Side-chain swaps in a minibinder against a bacterial phasin domain-containing protein

Target, a phasin domain-containing protein: MFNANFEKSAQQFDDMFLSPLRAFSALSIDYSEKLIGAQMELTKSYADASLTQARSMLEIKDSEGLKNFVKEQQETVKTLGEKLQNDTQKVVELNQEYAKKGQELAESNAKSASEAMQKVAK

Starting binder: MSERQSRKARRVLMKYFRKLPANLSAVLDMMFSPGVNQEDVDEIIEDMEDDLEELEEEVEAILEE

The two are predicted to dock like this:
């Protein structure tokens, strides 16, 4: 009996503050994992392309080799540009998705708090 | 190719290659900022295309010697 009021107050604090804090933290971690993953993938793709270009430079022995290197760079820049445009769209969509999730979580928490306040006022 | 053409080609290629790390850094800074949009990334792509055009022009000039 003595601890029943304390436990109820602790549960209300958890429902209003700790549970929402944990939910937002989990959402932030999930977003960060996806964003970091995209960064690492892009970095690796660019590094792989750069190393391929470096190896192609070592193959240049005459005028024809120099012309072929320029043609390879034309294709590389085109391919990389397309990848950057596509990756940018994915990051924009990721940001929109997680902004929406954050807003929905905030609205859900506000609704729960409003309902709790209404119950107390009765 | 002559020794002169080879020295010029090496210089031109190394100038082009030294820009690659800066381009990657600019892409990462822009793409993963909160305000990213296609116009910002398109500017970086235009810079890459300008670097390629400079390479093309310099190589063409070397091969005409």

All structures and binding outcomes here were predicted by computation, and none was measured.

The first trial gave the binder alanine in place of Asp42, aspartate in place of Glu49, alanine in place of Leu55 and asparagine in place of Leu63. Asp42 had hydrogen-bonded to target Gln85 and Leu63 had rested on target Ser63 and Lys67, while the other two made glancing contacts. The variant scored far below the starting sequence. Both alanines lacked steady contacts and Asn63 only grazed its partners, so lost nonpolar surface along the second helix may have contributed.

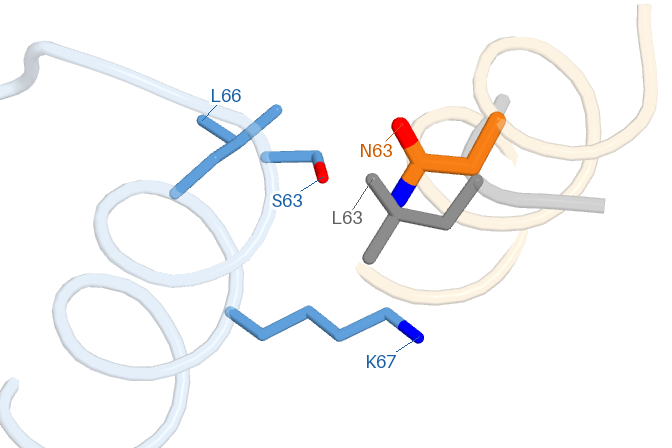
Asparagine in place of Leu63 near target Ser63, Leu66 and Lys67, with the old side chain gray, the new one orange and target residues blue. Each close-up shows one of several predicted models, with close polar atoms joined by dashes; the text goes by what most predictions agree on, which may be fewer bonds.

The second trial put phenylalanine in place of Leu24, valine in place of Leu28, glutamate in place of Gln38 and tryptophan in place of Asp42. Leu24 had lain against target Tyr46, Leu28 had brushed target Gln39, Leu42 and Thr43, and the other two had hydrogen-bonded to target Gln85. This design ranked lower. Phe24 added target Thr43, but Val28 reached less and both bonds disappeared, leaving no single clear cause.

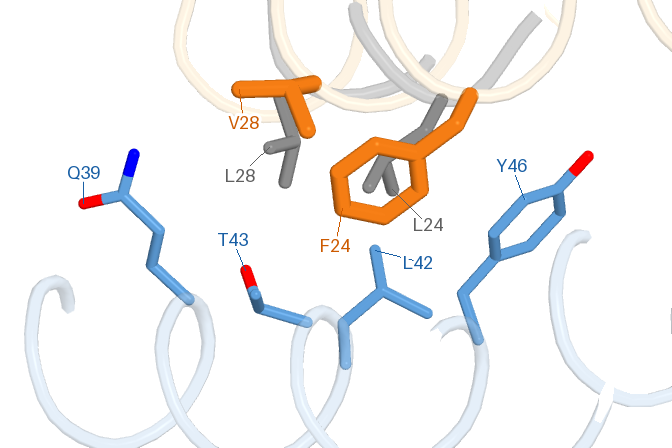
Phenylalanine and valine in place of Leu24 and Leu28, beside target Gln39, Leu42, Thr43 and Tyr46.

Glycine in place of Phe32, which ended the first helix against target Leu35, Ala38, Gln39 and Val91, was tried alone. It scored above the start and became the parent sequence. Gly32 made little contact, while binder Phe17 and Leu20 gained target Ser50. Removing the ring may have let the helix settle differently.

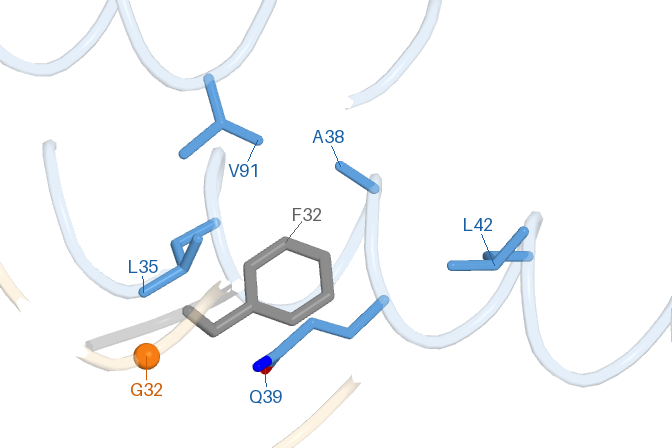
Glycine in place of Phe32, with target Leu35, Ala38, Gln39, Leu42 and Val91.

Next came valine in place of Leu24, leucine in place of Met31, threonine in place of Asn37 and isoleucine in place of Val59. On the target, Leu24 had touched Thr43 and Tyr46, Met31 had met Leu42, Asn37 had skimmed Thr88 and Val92, and Val59 had covered Leu66 and Val70. The result fell below the parent sequence. Leu31 added target Leu84 and Thr88, but Val24 held loosely and binder Phe17 lost target Ser50 and Gln53, suggesting a shifted first helix.

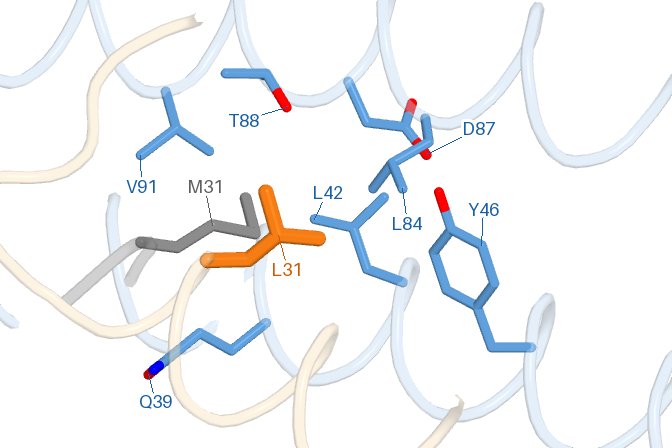
Leucine in place of Met31 among target Gln39, Leu42, Tyr46, Leu84, Thr88 and Val91.

The fifth trial combined isoleucine in place of Leu13, leucine in place of Phe17, leucine in place of Met31 and tyrosine in place of Gln38. The old residues had contacted, respectively, target Leu66 and Phe69, the stretch from Ser50 to Met57, Leu42, and Gln85 and Thr88. It ranked lower than the parent sequence. Leu17 made only faint contact, and Tyr38 lost the bond to the target Gln85 backbone. Leu31, shared with the previous trial, may have fitted less well than flexible methionine, although it was never tested alone.

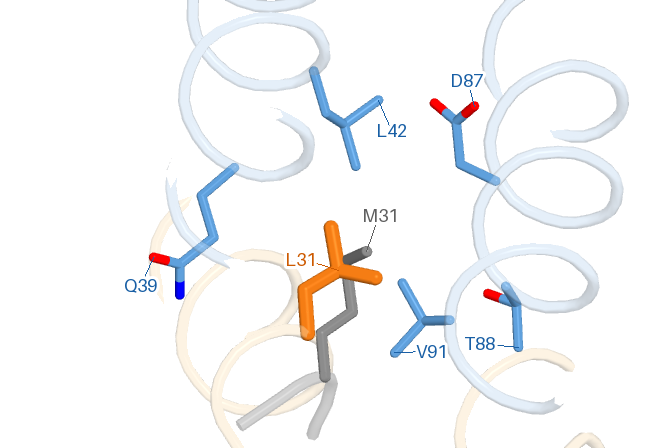
Leucine in place of Met31 near target Gln39, Leu42, Asp87, Thr88 and Val91.

The sixth trial used arginine in place of Ser6, glycine in place of Pro21, valine in place of Leu24 and isoleucine in place of Val59. The first two had lacked steady contacts, Leu24 had touched target Thr43 and Tyr46, and Val59 target Leu66 and Val70. The design ranked higher, and all four swaps entered the parent sequence. The Gly21 backbone hydrogen-bonded to target Tyr46, Val24 and Ile59 retained packing, and Arg6 stayed clear of the target. Removing a proline may have relaxed the first helix, but no swap was isolated, and Val24 and Ile59 had also appeared in the lower-ranked fourth trial.

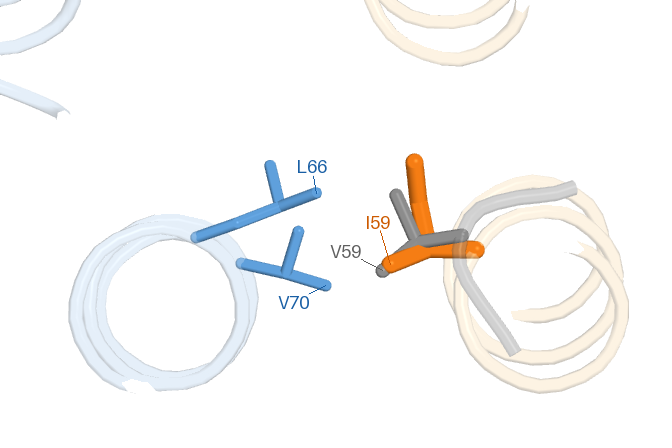
Isoleucine in place of Val59, with target Leu66 and Val70.

Aspartate in place of Phe17, isoleucine in place of Leu20, aspartate in place of Leu28 and glutamate in place of Leu63 followed. Their respective target partners had been Gln53, Met57 and Phe69; Tyr46 and Leu80; Gln39 and Leu42; and Ser63 and Lys67. This variant ranked far lower. Asp17 kept only target Met57, Ile20 moved to target Ser50 and Gln53, and Asp28 nearly lost contact. Placing charges on nonpolar surfaces probably cost more than a new salt bridge from Glu63 to target Lys67 returned.

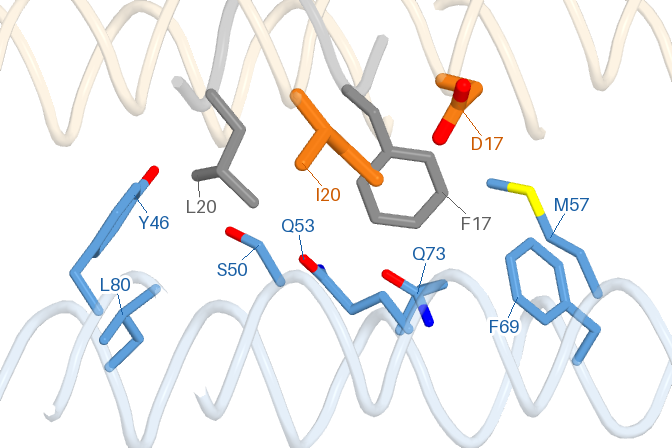
Aspartate and isoleucine in place of Phe17 and Leu20, near target Tyr46, Gln53, Met57, Phe69 and Leu80.

The eighth trial introduced glutamate in place of Tyr16, isoleucine in place of Val36, asparagine in place of Asp42 and arginine in place of Glu56. Tyr16 and Val36 had only skimmed the target, whereas Asp42 and Glu56 had hydrogen-bonded to its Gln85 and Gln74. The design scored about level with the parent sequence, which was retained. Ile36 settled on target Thr88 and Val91 and both bonds were lost, suggesting that neither was essential.

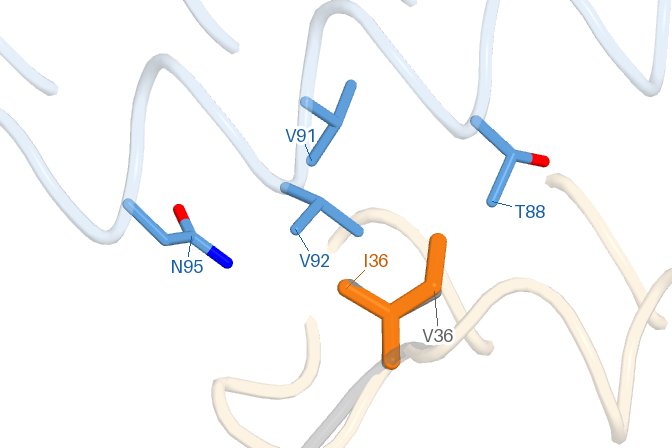
Isoleucine in place of Val36 beside target Thr88, Val91, Val92 and Asn95.

Methionine in place of Pro34 altered a binder loop residue that had grazed target Asn95. The ranking hardly moved, and the swap was not kept. Met34 leaned on that asparagine, but a peripheral contact with a polar residue apparently offered little.

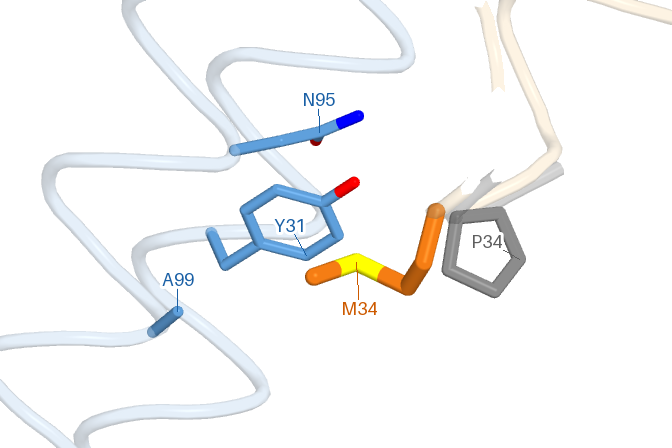
Methionine in place of Pro34, with target Tyr31, Asn95 and Ala99.

Tyrosine in place of Gly21 changed the residue whose backbone had bonded to target Tyr46. It ranked alongside the parent sequence and was set aside. Packing against Tyr46 replaced the bond, so glycine itself seemed unnecessary here.

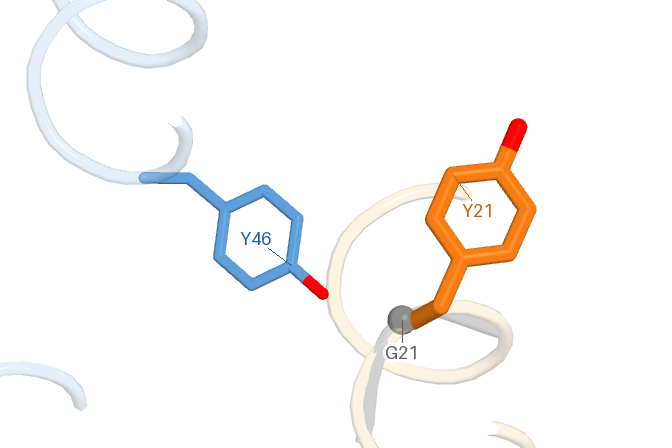
Tyrosine in place of Gly21 next to target Tyr46.

The eleventh trial placed isoleucine in place of Leu28, which had packed against target Gln39 and Leu42 and bonded to Gln39 through its backbone. It scored much like the parent sequence, which stayed. Ile28 preserved these contacts and added target Thr43, as might be expected of an equally large nonpolar residue.

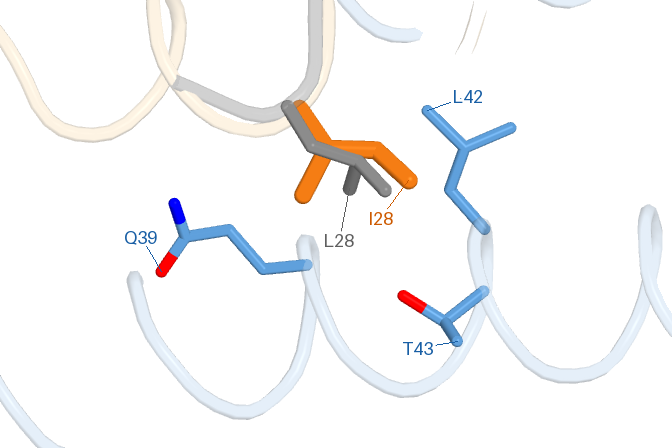
Isoleucine in place of Leu28, with target Gln39, Leu42 and Thr43.

The twelfth trial brought proline in place of Leu20, isoleucine in place of Ser33, valine in place of Leu55 and lysine in place of Glu56. Leu20 had bridged target Tyr46 and Leu80, Ser33 had brushed target Asn95, and the other two had touched target Val70, with Glu56 also bonding to target Gln74. The design scored far below the parent sequence. Pro20 lost Leu80, Val55 lost steady contact, and Lys56 made no bond. Reduced nonpolar packing and a proline within the helix were plausible causes.

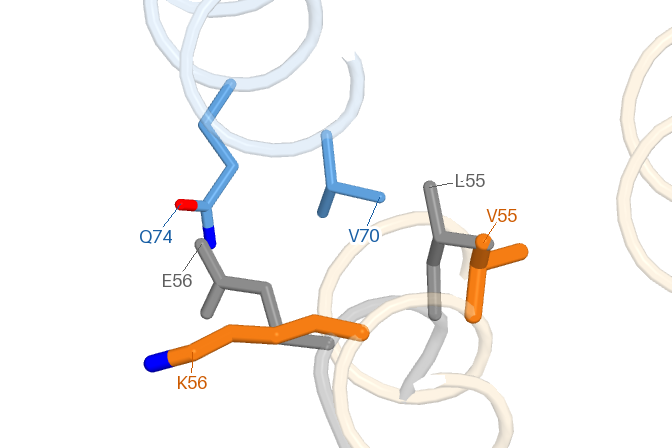
Lysine and valine in place of Glu56 and Leu55, near target Val70 and Gln74.

Leucine in place of Phe17, whose ring had touched target Gln53, Met57 and Phe69, was then tried singly. It ranked about the same and was not adopted. Leu17 kept only Met57, while binder Leu13 and Tyr16 gained contacts that perhaps compensated. An aromatic ring thus appeared optional.

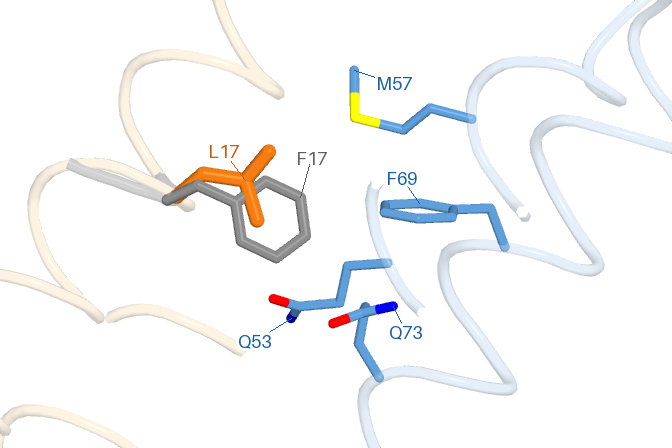
Leucine in place of Phe17 among target Gln53, Met57, Phe69 and Gln73.

Isoleucine in place of Leu52 reshaped a side chain lying across target Gln73, Gln74 and Val77. The variant scored on a par with the parent sequence, which remained. Ile52 held the same partners, suggesting that either branching pattern fitted.

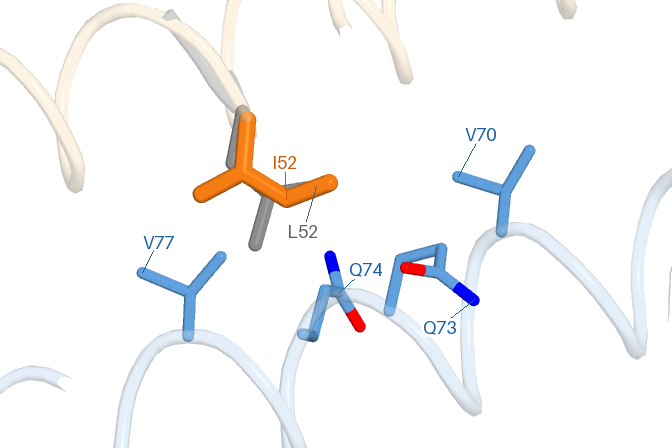
Isoleucine in place of Leu52, with target Val70, Gln73, Gln74 and Val77.

Arginine in place of Glu56 reversed the charge of a residue touching target Val70 and bonded to target Gln74. The ranking was essentially unchanged, and glutamate stayed. Arg56 kept the packing without the bond, which was probably too exposed to water to contribute much.

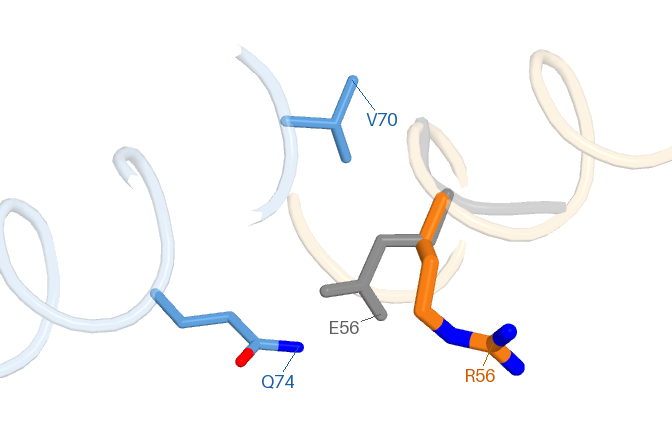
Arginine in place of Glu56 beside target Val70 and Gln74.

The sixteenth trial had serine in place of Ala9, glutamate in place of Gln38, arginine in place of Glu49 and aspartate in place of Glu56. Ala9 and Glu49 had grazed target Leu66 and Val77, Gln38 had met target Thr88, and Glu56 target Val70 and Gln74. It scored roughly even with the parent sequence and was not carried forward. Glu38 shifted to target Gln89 and Asp56 kept only Val70, consistent with tolerant interface edges.

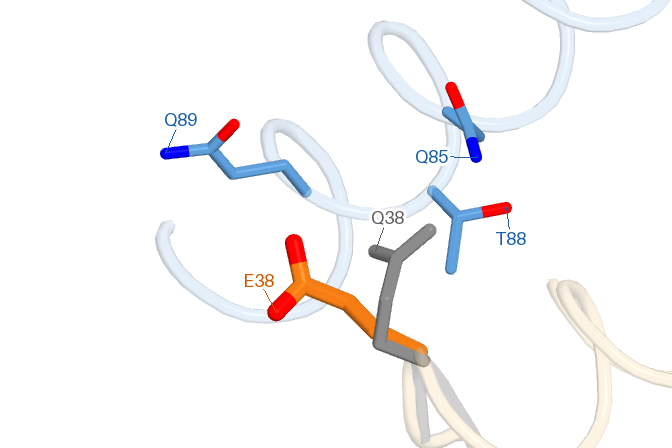
Glutamate in place of Gln38 near target Gln85, Thr88 and Gln89.

Lysine in place of Glu49 reversed another charge, at a position just reaching target Val77. It ranked neither appreciably higher nor lower, leaving the parent sequence intact. Lys49 made the same faint contact, so its charge presumably mattered little.

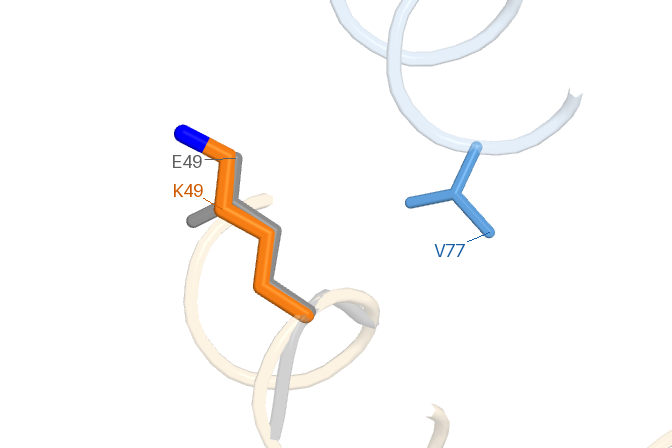
Lysine in place of Glu49, with target Val77.

The best design came from the sixth trial and ranked higher than the start, carrying Arg6, Gly21, Val24, Gly32 and Ile59.

Final binder: MSERQRRKARRVLMKYFRKLGANVSAVLDMMGSPGVNQEDVDEIIEDMEDDLEELEEEIEAILEE

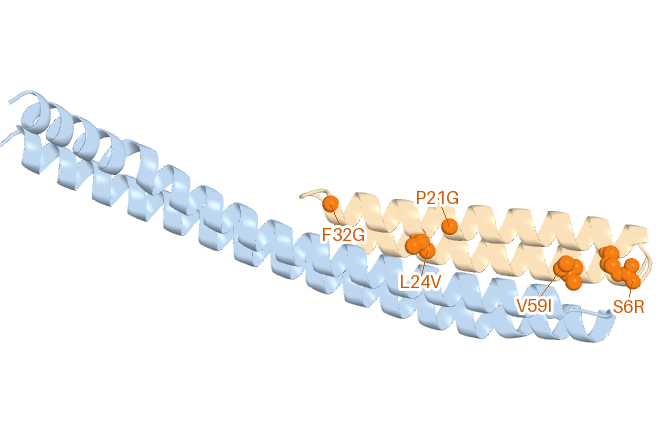
The final complex, with the target pale blue, the binder pale orange and side chains differing from the start as orange spheres.

The predictions favored nonpolar side chains along both binder helices. In the first, Leu13 and phenylalanine or leucine at 17 covered the area around target Met57, Leu20 spanned target Tyr46 and Leu80, and Met31 and leucine or isoleucine at 28 met target Gln39 and Leu42. In the second, Val41, Ile45 and Met48 lined target Leu84, leucine or isoleucine at 52 covered target Val77, and Leu55, Ile59 and Leu63 followed the target from Val70 to Ser63. Glycine was preferred to phenylalanine at binder position 32, the only gain traced to one swap, while 34, 49 and 56 tolerated varied chemistry. On the weaker evidence of combined swaps, the predictions argued against acidic residues at 17 and 28, isoleucine or proline at 20, leucine at 31, shorter side chains at 55 and polar ones at 63.